User: An arginine sits on a strand at this site, with aromatic side chains nearby. The target is a GAF domain-containing protein from Alphaproteobacteria, and the design is a 65-residue minibinder.

Target: MLDETTALQRFDAVIRTDKWTSLFPALDELCQASIGHRLFSCSVFQMNGPESGLASRIYTSDPENYPLSSLKTIVPNRWTDQVIIRRETFVANSVDGFADVFPDHAFIASLGLGSVINLPLIFRGNFIGTVNMLHEAGYYTEERVERAKQLAIPALLAFEVSPEATVQASQERSG

Starting binder: MSEETKREVRELKFFVKFDLQHTGDEEDKKLLEEFLEAIEEYEKTGDPEKLKEQYEKYIRFLPGV

How do they meet?

Reply: The structures and outcomes here are all computed predictions, not laboratory measurements. That arginine, target Arg57, hydrogen-bonds to the backbone of binder Arg60 and Val65. All three binder helices touch the target, and the binder's tail lies against its strands.

User: Round 1 is Phe61Tyr, in the third helix, where phenylalanine touches target Pro67, Leu68, Ser69 and Lys72. Does it raise, lower or preserve predicted binding?

Reply: It preserves it, so the starting design remains our template, the best so far. Tyrosine loses target Leu68 and Lys72, while the binder backbone gains hydrogen bonds to Ser69, Arg57 and Ser43. These changes may cancel.

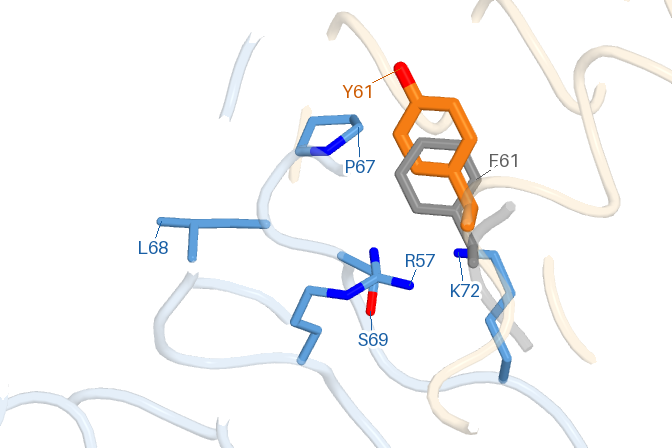
Phe61Tyr, with the old side chain gray, the new one orange, and target residues including Pro67, Ser69 and Lys72 blue. The close-ups each come from a single predicted structure, whose polar contacts are dashed; a bond that most other predictions lack is treated as absent in the text.

User: Round 2 combines Phe18Ser, Thr23Glu and Gly64Val. Phe18 touches target Leu54 and Thr73, Thr23 grazes Ser70, and Gly64's backbone bonds to Asn118. Is the variant predicted to bind more tightly than the template?

Reply: No, about as tightly, and the template stays. Val64 reaches target Trp79 and Phe102, while Ser18 and Glu23 hydrogen-bond to Thr73 and Ser70 respectively. Binder Asp28 loses its salt bridge to target Lys72, possibly offsetting those gains.

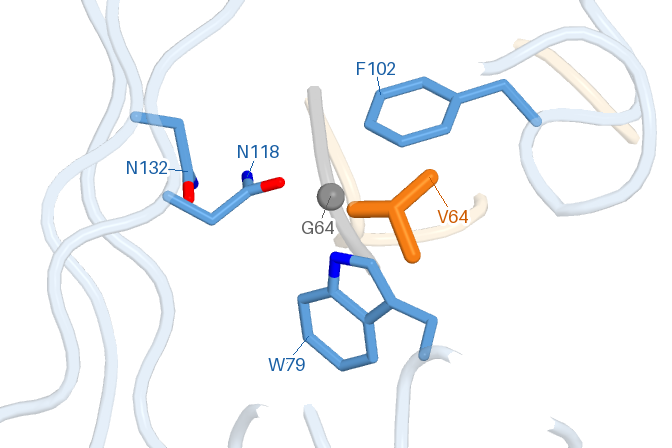
Gly64Val beside target Trp79, Phe102, Asn118 and Asn132.

User: Round 3 is Ile59Lys. This third-helix isoleucine rests against target Pro103 and Asp104. Does the modelled binder become less sticky?

Reply: Yes, less sticky in the prediction, so Ile59 stays. No reliable pose emerges. Lysine might seem a good partner for aspartate, but branched, nonpolar packing probably matters more here.

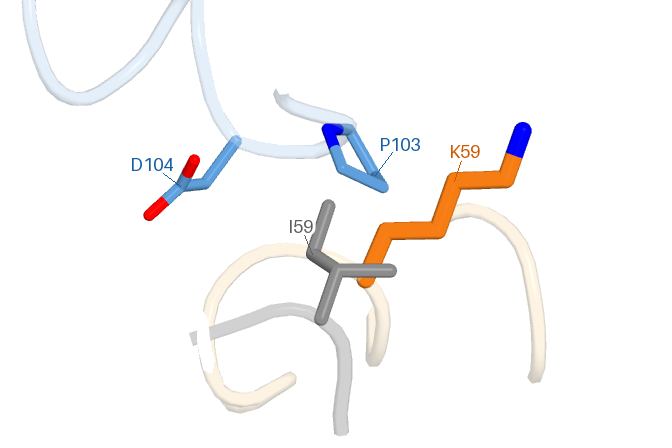
Ile59Lys beside target Pro103 and Asp104.

User: Round 4, Phe61Leu, returns to the ring lying against target Pro67, Leu68, Ser69 and Lys72. Does it tend to improve or spoil predicted binding?

Reply: It tends to improve it, and Leu61 enters the template. Leucine keeps target Ser69 and Lys72, and the backbones of binder residues 61 and 62 bond to Ser69 and Arg57 respectively. The tyrosine variant gains those bonds without benefit, so leucine's smaller size may simply fit better.

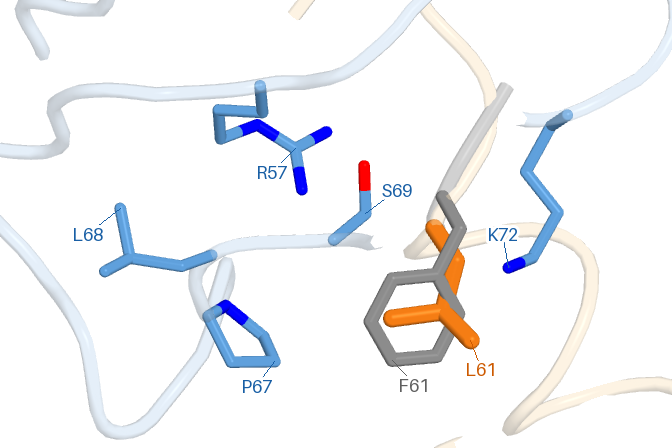
Phe61Leu beside target Arg57, Pro67, Leu68, Ser69 and Lys72.

User: Round 5 is Thr23Ser, at a loop residue now hydrogen-bonded to target Ser70. Relative to the template, is the predicted binding tighter or looser?

Reply: Neither; computed affinity roughly matches, and the template stands. Ser23 instead makes a backbone-to-backbone bond with target Ser174, perhaps an even trade.

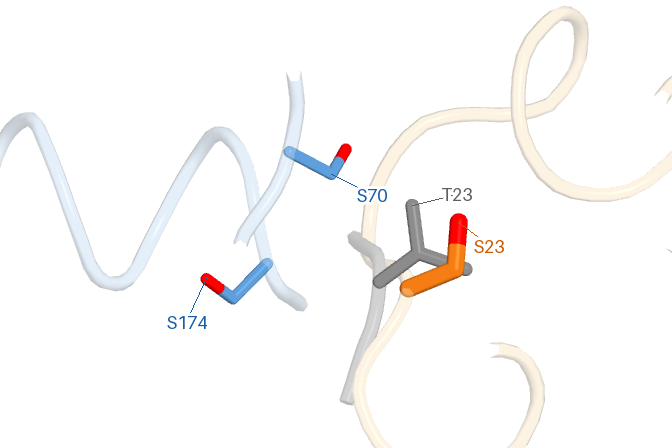
Thr23Ser beside target Ser70 and Ser174.

User: Round 6 is Pro63Leu. This tail proline nestles against target Phe45 and Ala55. Indicate whether the mutation raises, lowers or preserves predicted binding.

Reply: It lowers it sharply, so proline stays. The binder cannot be placed with confidence. Proline's ring restricts the backbone and may hold the tail in shape, whereas leucine adds both flexibility and bulk.

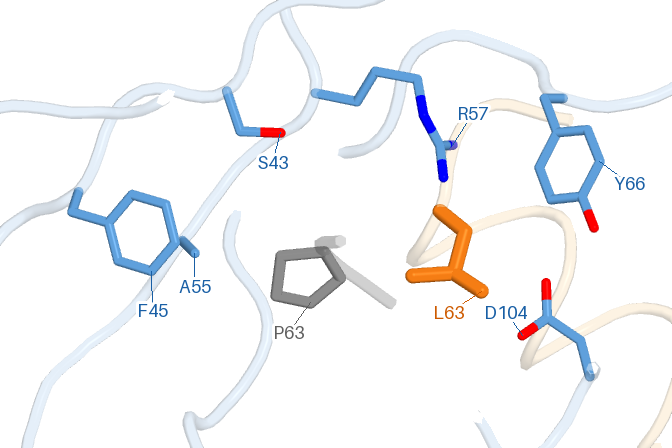
Pro63Leu laid onto the earlier design's pose, near target Ser43, Phe45, Ala55 and Arg57.

User: Round 7 is Pro63Tyr, at the same contact with target Phe45 and Ala55. Is this variant expected to bind more tightly than the template?

Reply: No, it is predicted to bind far less tightly and is dropped. Again there is no dependable pose. Neither larger side chain substitutes for proline, suggesting that its compactness or rigidity matters.

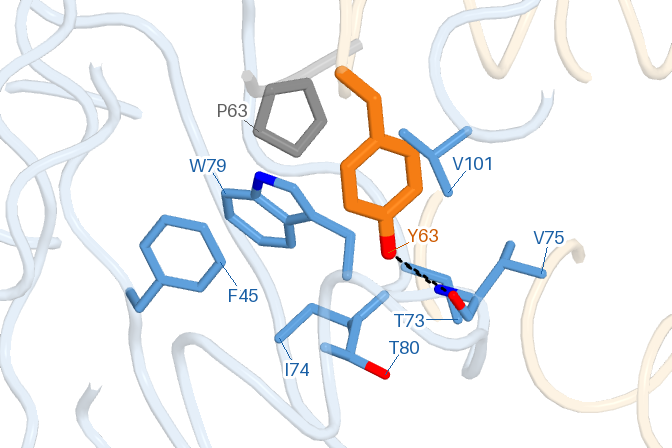
Pro63Tyr with target Phe45, Thr73, Val75 and Trp79.

User: Round 8 combines Thr23Ser, Glu27Asn and Gly64Gln. Thr23 bonds to target Ser70, Glu27 has no lasting contact, and Gly64's backbone bonds to Asn118. Does the modelled binder become less sticky?

Reply: No, it is predicted to become stickier, and all three join the template. Gln64 keeps the Asn118 bond, lies against target Trp79 and Phe102, and hydrogen-bonds to Val101's backbone. Ser23 still bonds to target Ser70, Asn27 stays free, and Pro63's backbone gains bonds to Ser43 and Asn132. Glutamine plausibly helps by pairing packing with a polar tip, though its effect is not isolated.

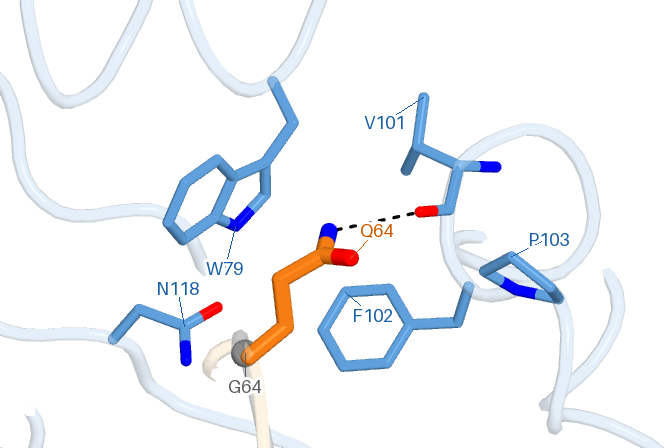
Gly64Gln beside target Trp79, Val101, Phe102 and Asn118.

User: Round 9 brings Tyr58Arg, Arg60Tyr and Leu62Tyr. Tyr58 touches target Lys72, Arg60 touches Tyr66 and Phe107, and Leu62 touches Pro103. The latter two binder residues also make backbone bonds to Arg57. Does this improve or spoil predicted binding?

Reply: It tends to spoil it, so the template stays. Arg58 meets target Pro67 and Phe107, Tyr60 meets Asp104 and Phe107 but loses its Arg57 bond, and Tyr62 adds Lys72. The binder shifts, and its first helix leaves target Leu54. The new rings may force that movement, but no single mutation can be blamed.

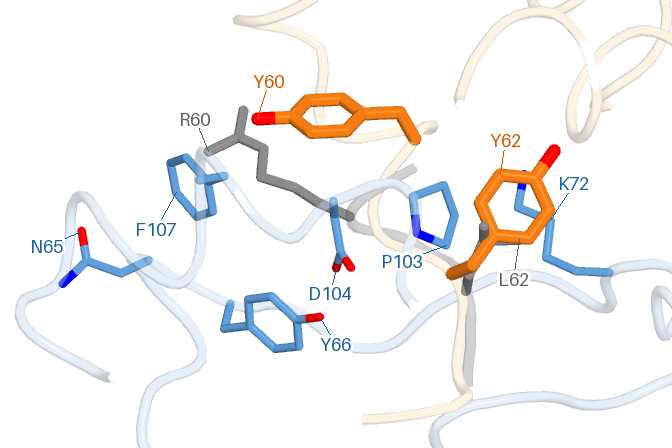
Leu62Tyr and Arg60Tyr beside target Tyr66, Lys72, Pro103 and Phe107.

User: Round 10 is Asp28Glu, in the second helix. Aspartate hydrogen-bonds to target Ser70 and forms a salt bridge with Lys72. Is the variant a tighter or looser binder in the prediction?

Reply: Tighter, as modelled, and Glu28 is carried forward. It keeps both interactions and adds contact with target Ser69 and a bond to Ser70's backbone, although some first-helix contacts are lost. The extra methylene probably lets the same charge reach this loop more comfortably.

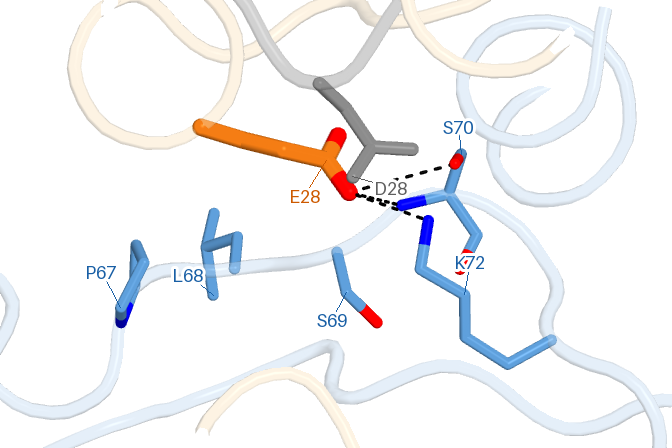
Asp28Glu beside target Ser69, Ser70 and Lys72.

User: Round 11 combines Phe15Ile and Phe18Val in the first helix with Lys50Arg in the third. None of the old residues now touches the target consistently. Does this raise, lower or preserve predicted binding?

Reply: It raises it, and all three enter the template. Ile15 rests on target Thr73, Val18 just brushes it, and Arg50 has no steady partner. Binder Asp19 regains hydrogen bonds to Thr73, and His22 meets target Leu54 again. Smaller side chains may let the helix settle, though the credit belongs to the set.

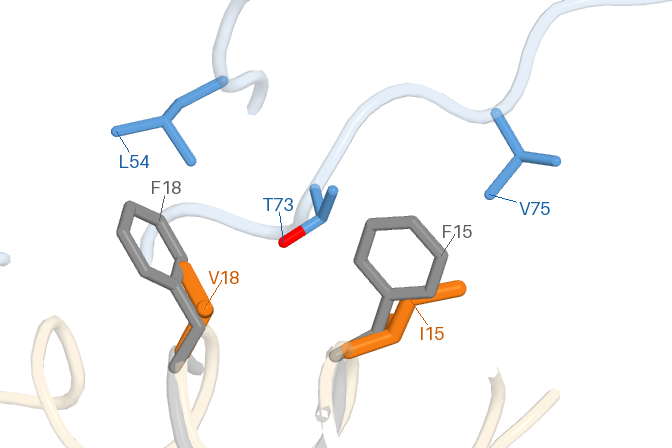
Phe15Ile and Phe18Val, with the old binder laid onto the new pose, near target Leu54, Thr73 and Val75.

User: Round 12 is Glu26Pro, at a second-helix position with no lasting target contact. Is it predicted to bind more tightly?

Reply: No, about as tightly, so Glu26 stays. Proline finds no partner either, and is probably tolerated because it falls near the start of the helix.

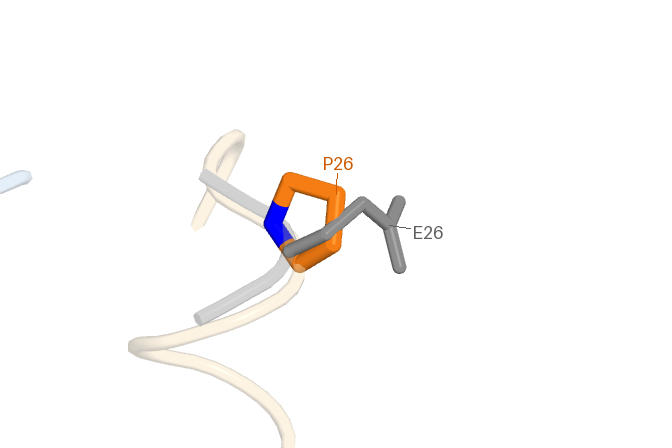
Glu26Pro, with no target residue close enough to draw.

User: Round 13 combines Asp19Ser, Leu62Ile and Val65Leu. Asp19 bonds to target Thr73 and touches Lys72, Leu62's backbone bonds to Arg57, and Val65 sits among Leu39, Tyr66, Phe102 and Leu134. Does the modelled binder become less sticky?

Reply: Yes, it is predicted to be less sticky, and none is kept. Ser19 only skims target Ser70 and Lys72, losing the Thr73 bonds. Ile62 keeps its backbone bond, while Leu65 exchanges target Leu39 for Ile108. Losing aspartate's reach and charge is a plausible cause, but the other mutations may contribute.

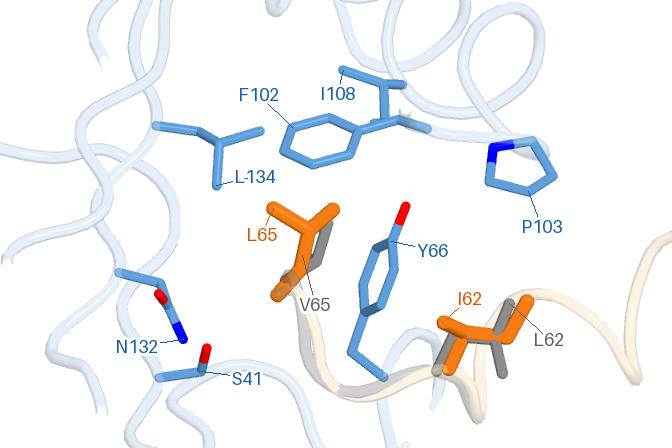
Val65Leu and Leu62Ile beside target Tyr66, Phe102, Ile108 and Leu134.

User: Round 14 is Glu34Gln, at a second-helix residue without a steady target partner. Does it tend to improve or spoil predicted binding?

Reply: It seems to do neither, and the template is unchanged. Glutamine also makes no lasting contact, so this charge probably matters little.

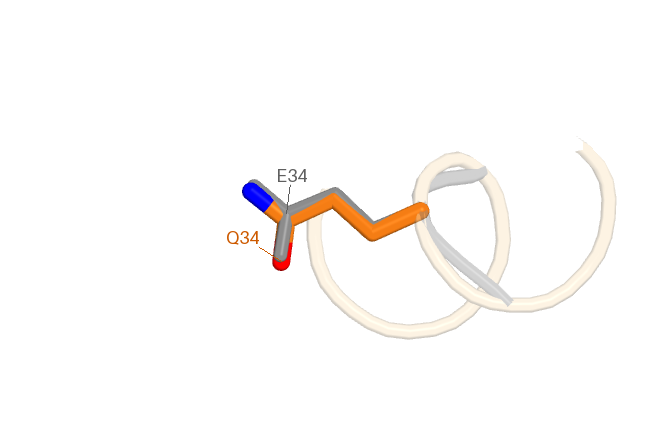
Glu34Gln, with no target residue near enough to show.

User: Round 15 is Gly24Asn. This loop glycine's backbone bonds to target Ser70 and Arg173. Is predicted binding tighter or looser than the template's?

Reply: Neither; expected affinity is about equal, so glycine stays. Asparagine keeps the backbone bond to target Ser70 and adds one through its side chain, perhaps compensating for the loss of Arg173.

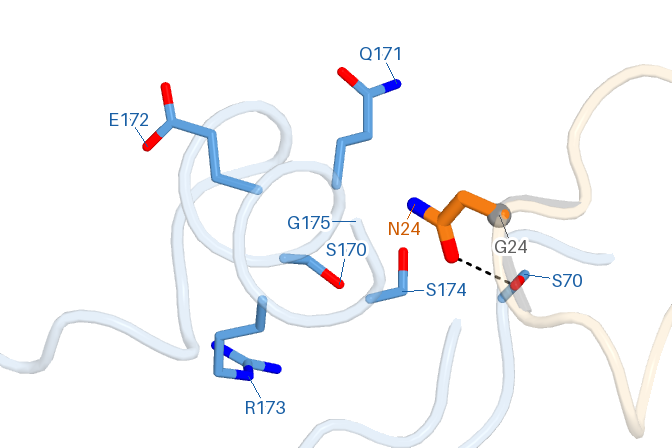
Gly24Asn beside target Ser70, Arg173 and Ser174.

User: Round 16 combines Glu28Gln, Leu61Arg and Gln64Met. Glu28 engages target Ser70 and Lys72, Leu61 touches Ser69 and Lys72, and Gln64 meets Trp79, Val101, Phe102 and Asn118. Does this raise, lower or preserve predicted binding?

Reply: It lowers it, so the template holds. Gln28 loses the salt bridge to target Lys72, and Arg61 loses that lysine and the Ser69 bond, though both reach Gly175. Met64 keeps the aromatic packing but not the bond to target Val101. Removing a negative charge and adding a positive one near Lys72 may be unfavorable, but the effects cannot be separated.

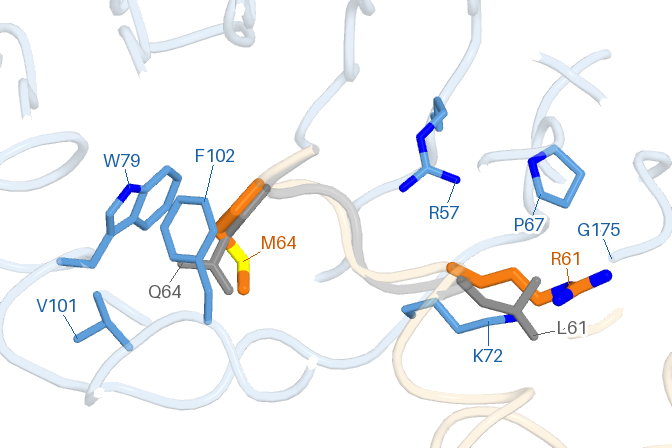
Gln64Met and Leu61Arg beside target Pro67, Lys72, Trp79, Val101 and Phe102.

User: Which design comes out best overall?

Reply: The template from round 11, which has a confidently modelled interface and is predicted to bind far better than the start. It carries Phe15Ile, Phe18Val, Thr23Ser, Glu27Asn, Asp28Glu, Lys50Arg, Phe61Leu and Gly64Gln.

Final binder: MSEETKREVRELKFIVKVDLQHSGDENEKKLLEEFLEAIEEYEKTGDPERLKEQYEKYIRLLPQV

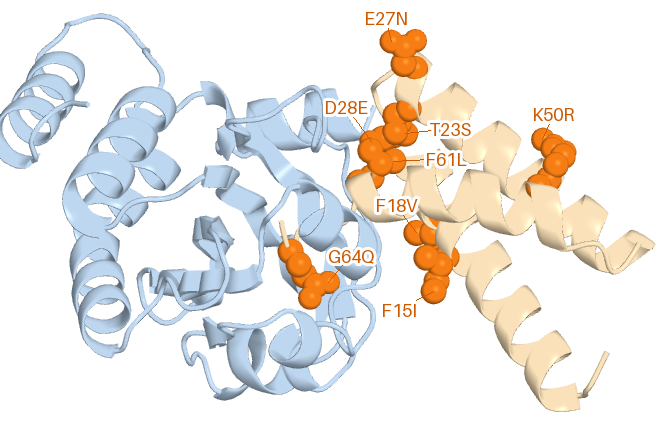
The whole final complex, with the target pale blue, the binder pale orange, and side chains that differ from the start as orange spheres.

User: What does this target want from a binder?

Reply: The predictions favor a tail whose backbone bonds to target Ser41, Ser43, Arg57, Asn118 and Asn132, with proline at binder position 63. Single mutations also support nonpolar Ile59 against target Pro103, leucine over an aromatic ring at 61, and glutamate at 28 to reach target Ser70 and Lys72.

Combined mutations point less firmly to binder Gln64 against target Trp79 and Phe102, compact Val65 in its nonpolar pocket, Asp19 bonding to target Thr73, and smaller branched side chains at binder positions 15 and 18.

The predictions most strongly disfavor bulky replacements for Pro63. They also argue against lysine at 59 and, more tentatively, against removing the acids at 19 and 28 or crowding positions 60 and 62 with tyrosines.